Scientist: The binder covers a patch of strands, loops and helices on a bacterial 2,3,4,5-tetrahydropyridine-2,6-dicarboxylate N-acetyltransferase, where nonpolar side chains lie among charged ones.

The target sequence is: MCTRAAVLIGDHVMFGPNVTVITGSHRTDIVGRYMSTIGNDEKLPDNDSPIVFEGDNWVATGATILKGVTIGYGSIVAAGAIVTNDVPPFCVVGGVPAKIIKMRFREDVLKEHVRILDGLK

The starting binder, a 119-residue nanobody, is: EVQLLESGGGEVQPGGSLRLSCAASGFTVSDYTMSWYRQAPGKQREWVSVILRFGNTYYAESVKGRFTISRDNAKNTLYLQMSSLRAEDTAVYYCAKPNYDLEVRGPYWGQGTLVTVKP

Predicted complex (target, then binder):
Amino acid sequence: MCTRAAVLIGDHVMFGPNVTVITGSHRTDIVGRYMSTIGNDEKLPDNDSPIVFEGDNWVATGATILKGVTIGYGSIVAAGAIVTNDVPPFCVVGGVPAKIIKMRFREDVLKEHVRILDGLK
Amino acid sequence: EVQLLESGGGEVQPGGSLRLSCAASGFTVSDYTMSWYRQAPGKQREWVSVILRFGNTYYAESVKGRFTISRDNAKNTLYLQMSSLRAEDTAVYYCAKPNYDLEVRGPYWGQGTLVTVKP
């Protein structure tokens, strides 16, 4: 992992091999400056936000998770996906950049699933 | 409409304590990951603490052991109990809620509450 901020991992998270988690980035918006000369003290608020895996996640082989992303509870990141924004709960995302492929459950089934899980906690 | 309103900031002596509150409307706090961030004058906003939907809590190393994040579901309110405060804790504190949208920028933020720890 190439990390500059926290990677926060909830319960029951599974990672496949070669998952890349990148928490740092550079400013690209300063006119007249080369990106390599912009120091860490000049970063915008979003540059080093933590990555959060909320729990019950499967992050499949070769996926890449970028800075500030929250992977919603119960969601799956498909193999090779590049995730650049927050992933809603209980969905499957894939692609470059990642998009929702499908939901894990129909809404009525999801309500029952969550009710059962809430009872275990 | 999502709204977050921080309160509880103020001036405090080193070693003192404060409890910050984040009153939420438009959503149920316990259904979401909720976070505290802070921004000292002239510095980038930095992550402080997070509570996940099922109760796991995490803290930035600089505040671990001194701050406690919690929530009260009946009041739909997130809290940050701060103790053993130091000068470097002086900042505007913000609560945040994730957007959970692959297409829409960033989390929802409150307006912030100022904490000043006297030198």
């Amino acid at each position: 992992m190439c990390t500059r901020a926290a990677v926060l991992i909830g319960d029951h998270v599974m990672f496949g091999p070669n998952v890349t988690v990148i928490t740092g980035s550079h400013r690209t918006d300063i006119v007249g400056r080369y990106m390599s000369t912009i120091g860490n003290d000049e970063k915008l608020p979003d540059n080093d936000s933590p990555i959060v895996f909320e729990g019950d996640n499967w992050v499949a082989t070769g996926a890449t998770i970028l800075k500030g992303v929250t992977i919603g509870y119960g969601s799956i990141v498909a193999a090779g996906a590049i995730v650049t924004n927050d992933v809603p709960p209980f969905c499957v995302v894939g692609g470059v950049p990642a998009k929702i492929i499908k939901m894990r459950f129909r809404e009525d089934v999801l309500k029952e699933h969550v009710r059962i899980l809430d009872g275990l906690k | 409409e999502v709204q977050l309103l921080e309160s509880g900031g103020g001036e405090v002596q080193p070693g003192g304590s404060l409890r910050l509150s984040c009153a939420a409307s438009g959503f149920t706090v316990s259904d979401y990951t909720m976070s505290w961030y802070r921004q000292a004058p002239g510095k980038q906003r930095e992550w402080v603490s997070v509570i996940l939907r099922f109760g796991n809590t995490y803290y930035a190393e600089s505040v671990k052991g001194r701050f406690t994040i919690s929530r009260d579901n009946a009041k739909n309110t997130l809290y940050l109990q701060m103790s053993s405060l130091r000068a470097e804790d002086t900042a505007v504190y913000y609560c945040a809620k994730p957007n959970y949208d692959l297409e829409v920028r960033g989390p929802y933020w409150g307006q912030g509450t100022l904490v000043t720890v006297k030198p």

Numbering runs sequentially along each chain, with no antibody scheme. How do the two meet?

Colleague: The binder's framework and CDR2 cover target Leu8, all three CDRs converge on target Glu54, and CDR3 extends to target Lys99. Every structure and effect here is a prediction, with no binding measurements behind it. Each mutant is built on and compared with the reference, the best design so far.

Scientist: What does arginine in place of the binder's Pro98 do?

Colleague: It ranks higher and becomes the reference. In CDR3, proline only grazes target Asp86. Arginine forms a salt bridge with that residue and hydrogen bonds to target Thr70 and the Gly68 backbone, so its reach and charge probably both suit this spot.

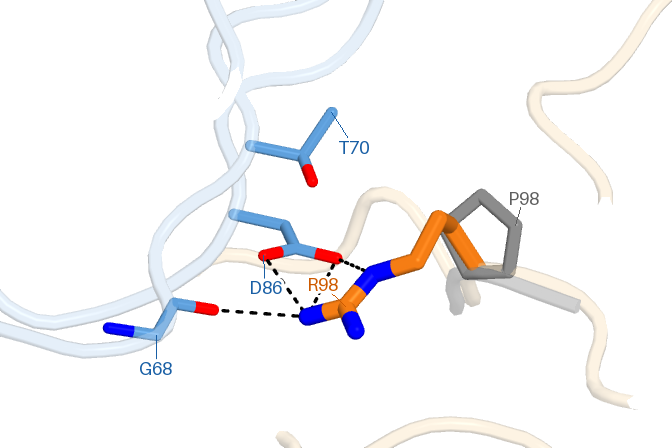
Arginine (orange) in place of Pro98 (gray), with target Gly68, Thr70 and Asp86 in blue. Throughout, dashed lines are the polar contacts of just the one model drawn; the text follows the consensus of the predictions, so the two can differ.

Scientist: And aspartate in place of Thr33, in CDR1?

Colleague: Predicted binding is greatly reduced. Threonine hydrogen bonds to target Glu54, whereas the mutant has no reliable bound structure. Repulsion between neighboring carboxylates is a likely cause.

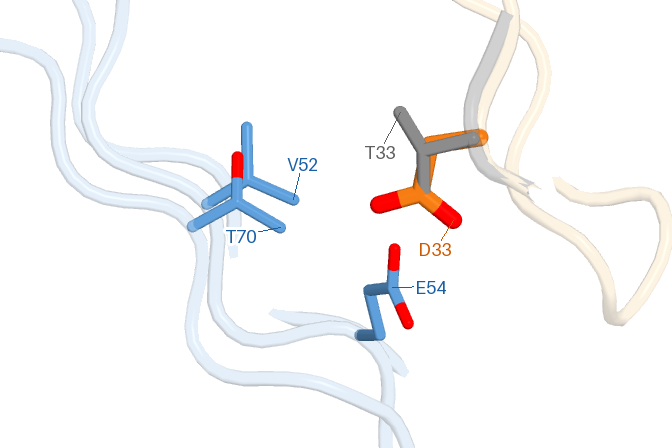
Aspartate in place of Thr33, overlaid on the reference pose with target Val52, Glu54 and Thr70.

Scientist: How about isoleucine in place of Val104?

Colleague: Predicted binding is essentially unchanged, so valine stays. Either CDR3 side chain merely brushes target Asn85, and the extra carbon finds no new partner.

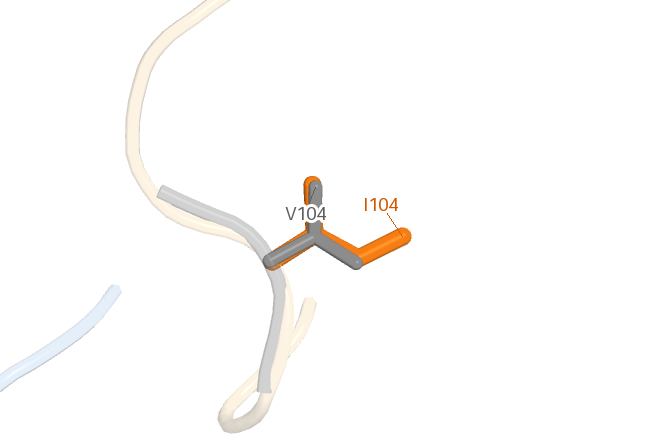
Isoleucine in place of Val104, with no target residue near enough to draw.

Scientist: What of histidine in place of Arg98, with tyrosine in place of Arg105?

Colleague: That mutant is far inferior by the score and cannot be placed with confidence. In the reference CDR3, Arg98 pairs with target Asp86, while Arg105 hydrogen bonds to target Asn85 and the Lys67 and Thr84 backbones. The rings may fail to reproduce those bonds, though neither edit can be blamed alone.

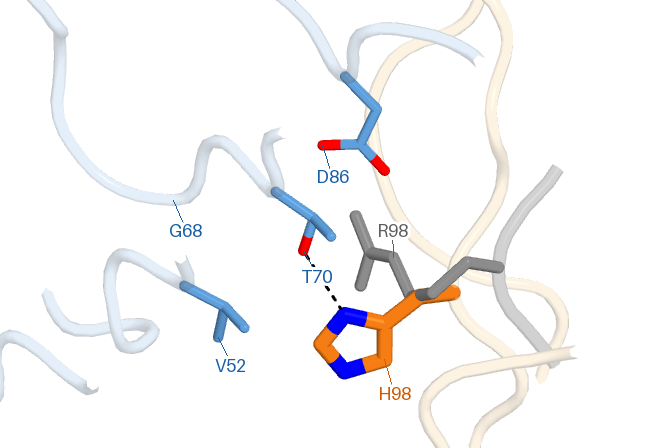
Histidine in place of Arg98, with target Val52, Gly68, Thr70 and Asp86.

Scientist: And serine in place of Arg98, with proline in place of Tyr100?

Colleague: It ranks far lower, with no dependable pose. The binder's Tyr100 hydrogen bonds to target Glu54 and rests against target Gly72, Pro88 and Pro89. Proline lacks that aromatic ring and hydroxyl, and serine cannot make arginine's salt bridge, so both could contribute.

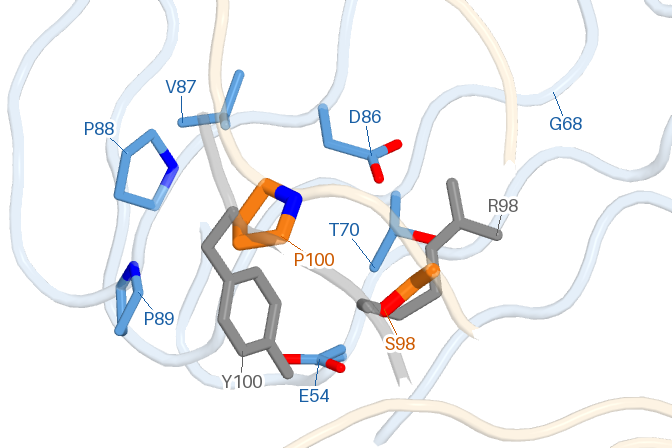
Serine in place of Arg98 and proline in place of Tyr100, with target Glu54, Asp86, Pro88 and Pro89.

Scientist: What happens with asparagine in place of Thr33 and aspartate in place of Asn56?

Colleague: The pair is predicted to be very harmful, leaving the binder's placement uncertain. Its Thr33 normally bonds to target Glu54, and Asn56, in CDR2, to target Asp11. The new aspartate may repel Asp11, but the two effects cannot be separated.

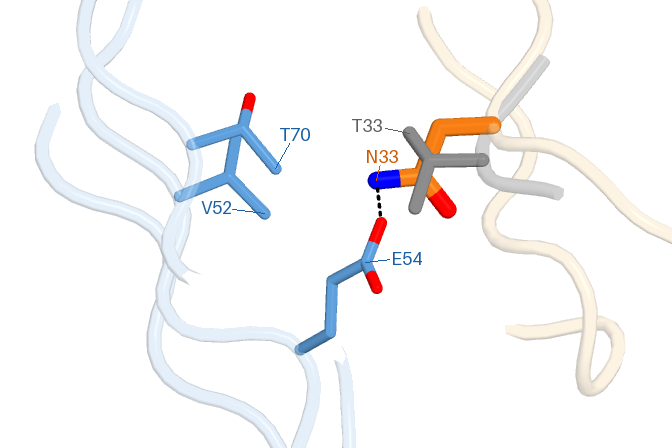
Asparagine in place of Thr33, with target Val52, Glu54 and Thr70.

Scientist: How about tyrosine in place of Phe54, with lysine in place of Glu103?

Colleague: It ranks about level, and the reference stands. In CDR2, tyrosine keeps the packing on target Tyr73 and Lys121 and adds a hydrogen bond to target Asp118. In CDR3, lysine gives up the salt bridge to target Lys99. Gain and loss may cancel.

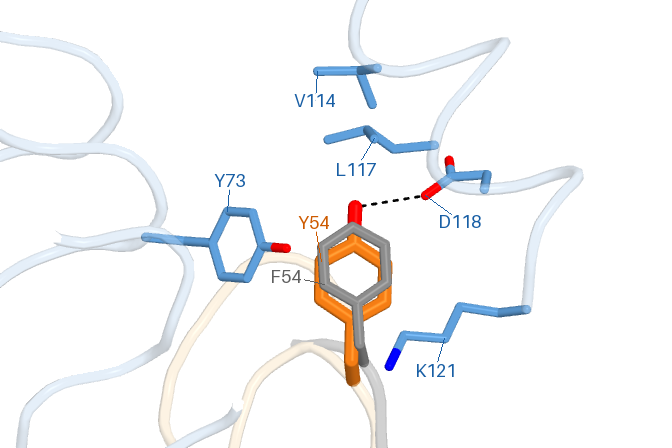
Tyrosine in place of Phe54, with target Tyr73, Asp118 and Lys121.

Scientist: And leucine in place of Phe54, with asparagine in place of Tyr100?

Colleague: This is predicted to diminish binding sharply, and no convincing complex emerges. The binder loses the ring lying against target Tyr73 and the one against target Pro88 and Pro89. Smaller side chains probably cover those surfaces poorly.

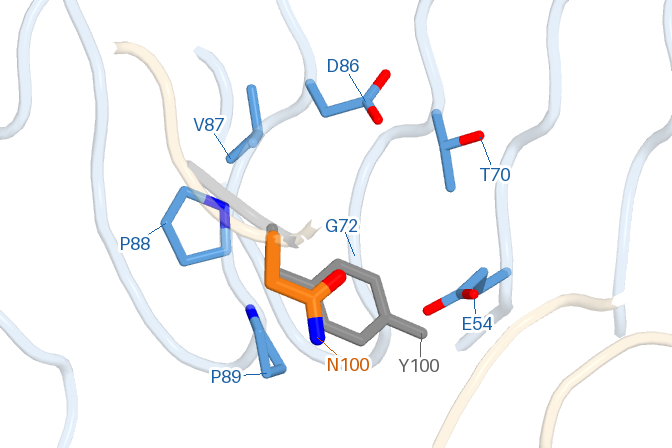
Asparagine in place of Tyr100, with target Glu54, Gly72, Pro88 and Pro89.

Scientist: What about arginine in place of Asp31, with tyrosine in place of Phe54?

Colleague: Predicted binding is improved, and both edits enter the reference. Tyrosine again bonds to target Asp118 and now packs against target Leu117 too. In CDR1, aspartate has no lasting contact, while arginine skims target Val114 and Asp118. Positive charge may suit that neighborhood, but its share is unknown.

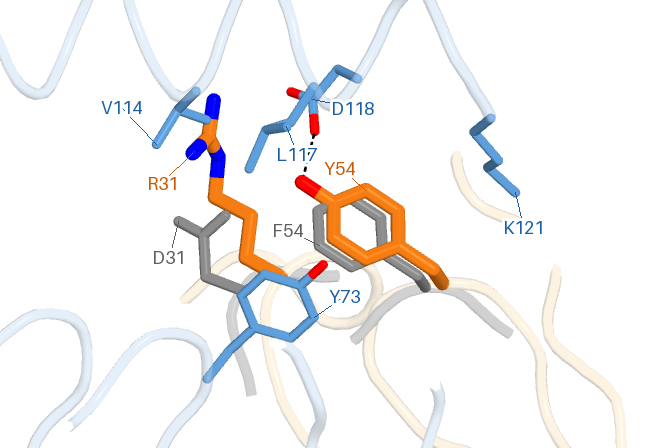
Arginine in place of Asp31 and tyrosine in place of Phe54, with target Tyr73, Val114, Leu117 and Asp118.

Scientist: And histidine in place of Thr33, with threonine in place of Val104?

Colleague: They are predicted to be harmless, but bring no clear gain and are not kept. Histidine preserves the hydrogen bond to target Glu54, perhaps explaining why it is tolerated, and adds packing on target Val52 and Thr70. Binder position 104 still hardly reaches target Asn85.

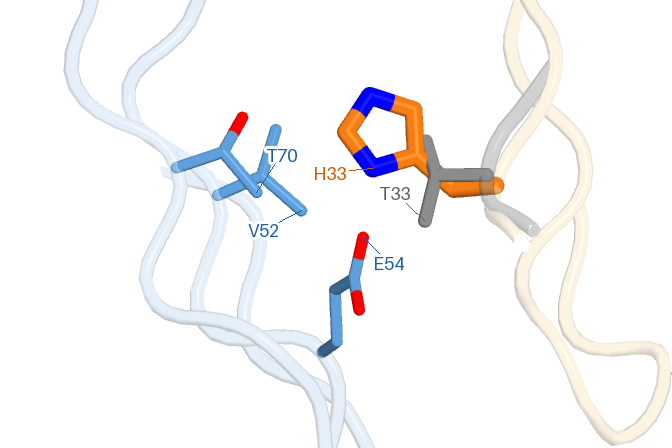
Histidine in place of Thr33, with target Val52, Glu54 and Thr70.

Scientist: What do lysine in place of Leu52 and leucine in place of Tyr58 do?

Colleague: The mutant ranks much lower and has no trustworthy pose. In the reference CDR2, Leu52 leans on target Glu54, while Tyr58 covers target Leu8 and bonds to the target's Ile9 backbone. Leucine cannot make that bond, and any attraction between lysine and Glu54 apparently fails to compensate.

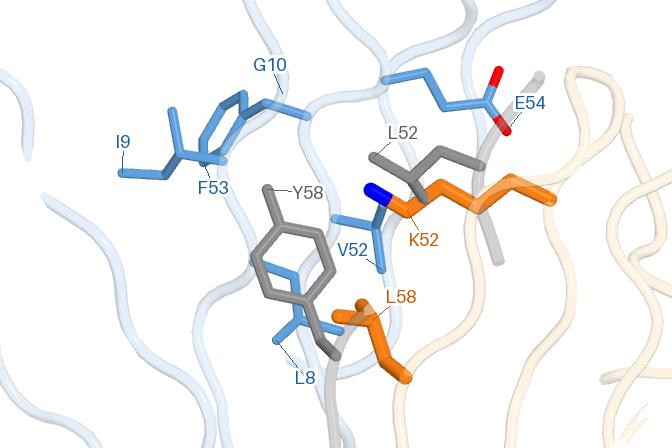
Lysine in place of Leu52 and leucine in place of Tyr58, with target Leu8, Ile9 and Glu54.

Scientist: And phenylalanine in place of Leu52, with lysine in place of Gly106?

Colleague: Predicted binding is about the same, so neither is carried forward. Phenylalanine extends the packing from target Glu54 to Gly10 and Val52, while CDR3 position 106 has no stable contact either way. The contacts do not explain why the added packing earns nothing.

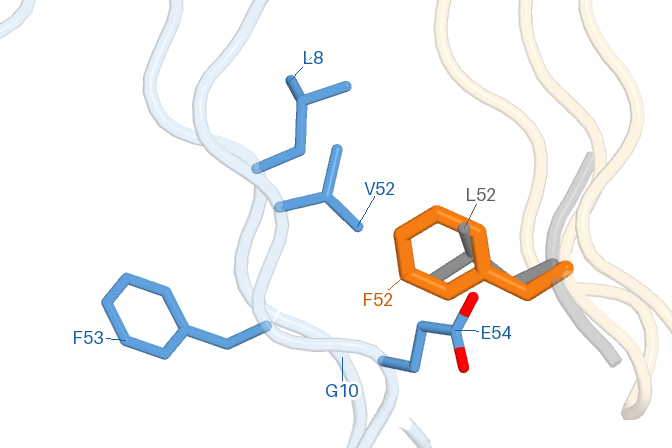
Phenylalanine in place of Leu52, with target Gly10, Val52 and Glu54.

Scientist: How about histidine in place of Asn56, with tryptophan in place of Glu103?

Colleague: That is inferior by the score. Histidine retains the bond to target Asp11, and tryptophan only grazes target Lys99, as glutamate does in this reference. However, binder Leu102 loses its backbone bond to target Asp86 and its contact with target Pro88, so the bulky neighbor may disturb CDR3.

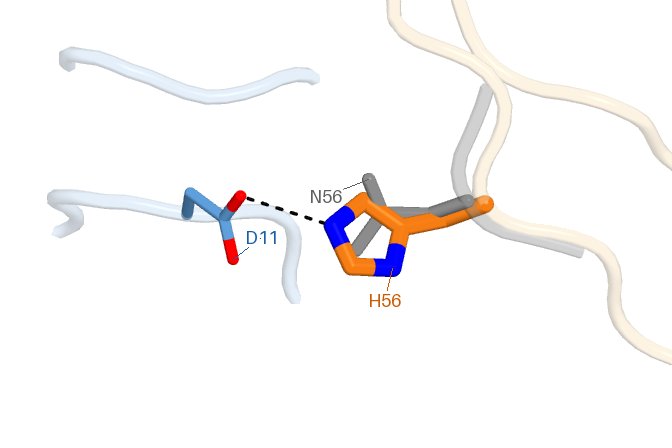
Histidine in place of Asn56, with target Asp11.

Scientist: What of phenylalanine in place of Val29, with tyrosine in place of Val50?

Colleague: The pair is predicted to boost binding, and this becomes the reference. In CDR2, valine scarcely reaches target Leu8, whereas tyrosine lies across target Leu8, Pro50 and Val52. Covering that nonpolar patch is the likelier explanation. CDR1 position 29 has no persistent target contact before or after, though it could act indirectly.

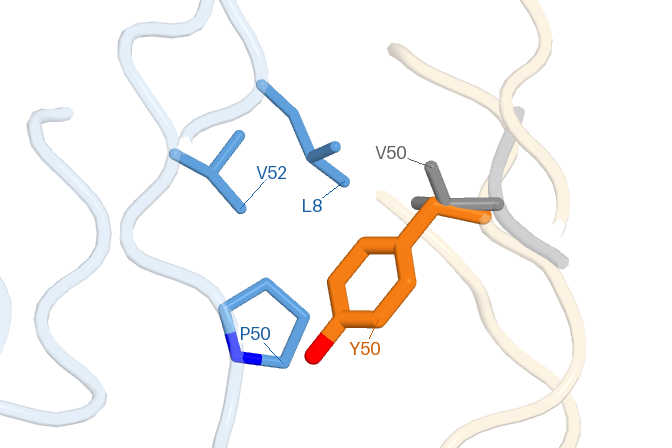
Tyrosine in place of Val50, with target Leu8, Pro50 and Val52.

Scientist: And phenylalanine in place of Tyr54, alone?

Colleague: It ranks lower, so tyrosine stays. The ring still meets target Tyr73 and Lys121, but loses the hydrogen bond to target Asp118 and the packing on Leu117 and Asp118. This isolates the hydroxyl's predicted benefit.

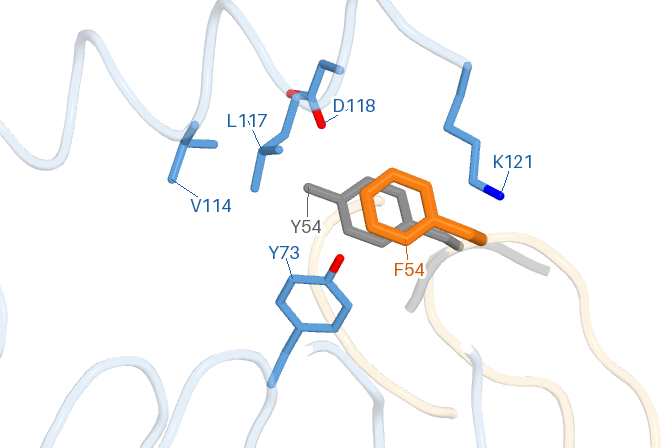
Phenylalanine in place of Tyr54, with target Tyr73, Leu117, Asp118 and Lys121.

Scientist: What if phenylalanine in place of Tyr54 comes with aspartate in place of Glu103?

Colleague: Predicted binding is again reduced. The ring keeps only target Tyr73, and binder Tyr100 loses a backbone bond to target Asp86. Aspartate preserves the salt bridge that glutamate makes with target Lys99 in this reference, so the missing hydroxyl may be explanation enough.

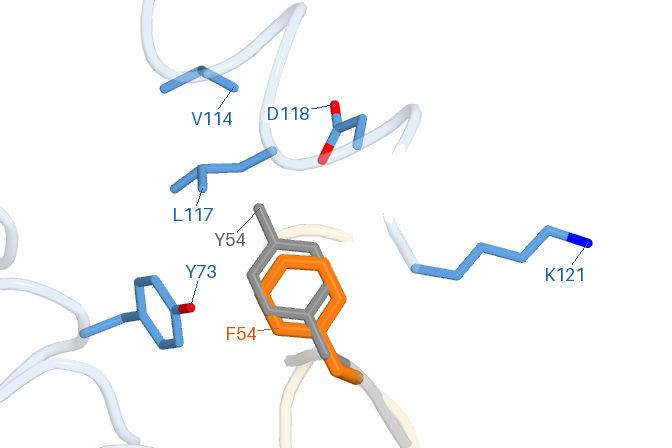
Phenylalanine in place of Tyr54, with target Tyr73, Val114, Leu117, Asp118 and Lys121.

Scientist: And proline in place of Tyr100, by itself?

Colleague: It is far inferior by the score. Tyrosine bonds to target Glu54 and, through its backbone, Asp86, while packing against target Thr70, Gly72, Pro88 and Pro89. Proline sustains none of this. Binder Arg98, Leu102 and Glu103 also lose contacts, suggesting that proline's constrained backbone distorts CDR3.

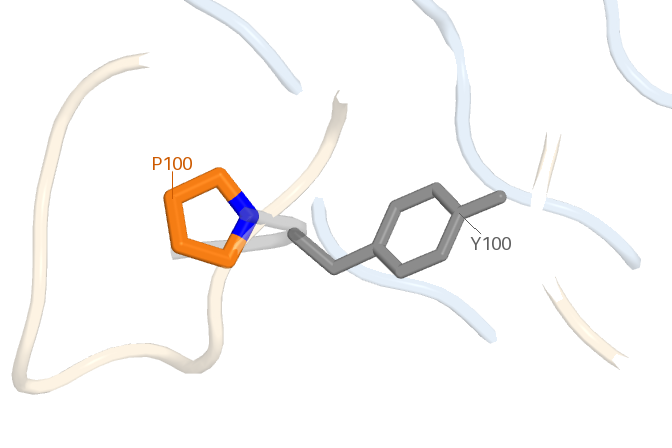
Proline in place of Tyr100, with the reference overlaid on the mutant's pose and no target residue near enough to draw.

Scientist: Which design ranks highest overall?

Colleague: The one carrying Phe29, Arg31, Tyr50, Tyr54 and Arg98. It ranks far above the start, with a confidently predicted interface.

Its sequence is: EVQLLESGGGEVQPGGSLRLSCAASGFTFSRYTMSWYRQAPGKQREWVSYILRYGNTYYAESVKGRFTISRDNAKNTLYLQMSSLRAEDTAVYYCAKRNYDLEVRGPYWGQGTLVTVKP

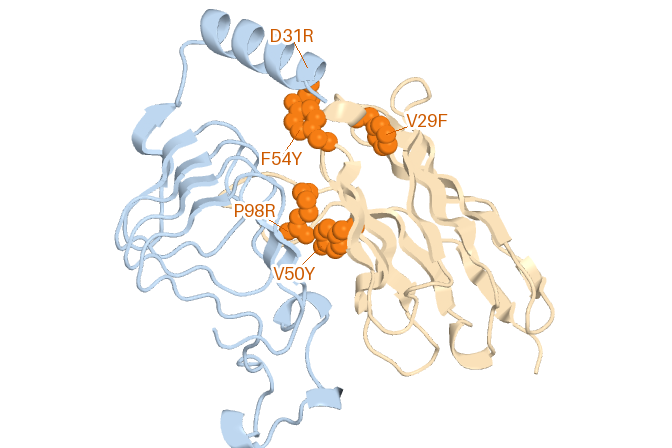
The whole final complex, with the target pale blue, the binder pale orange and side chains that differ from the start as orange spheres.

Scientist: So what does this target want from a binder?

Colleague: The predictions favor hydrogen bond donors facing its acidic residues. The clearest cases are binder Arg98 at target Asp86, binder Tyr100 at target Glu54, and binder Tyr54 at target Asp118. They also favor aromatic cover around target Leu8, supplied by binder Trp47, Tyr50 and Tyr58, though none is tested alone.

Elsewhere on the binder, neutral hydrogen bonding side chains fit at 33 and 56 and a nonpolar one at 52, while 104 tolerates modest changes. The predictions argue against acids facing target Glu54 or Asp11, against proline at binder position 100 and, on the evidence of paired edits, against shrinking the interface aromatics or replacing the binder's Arg98.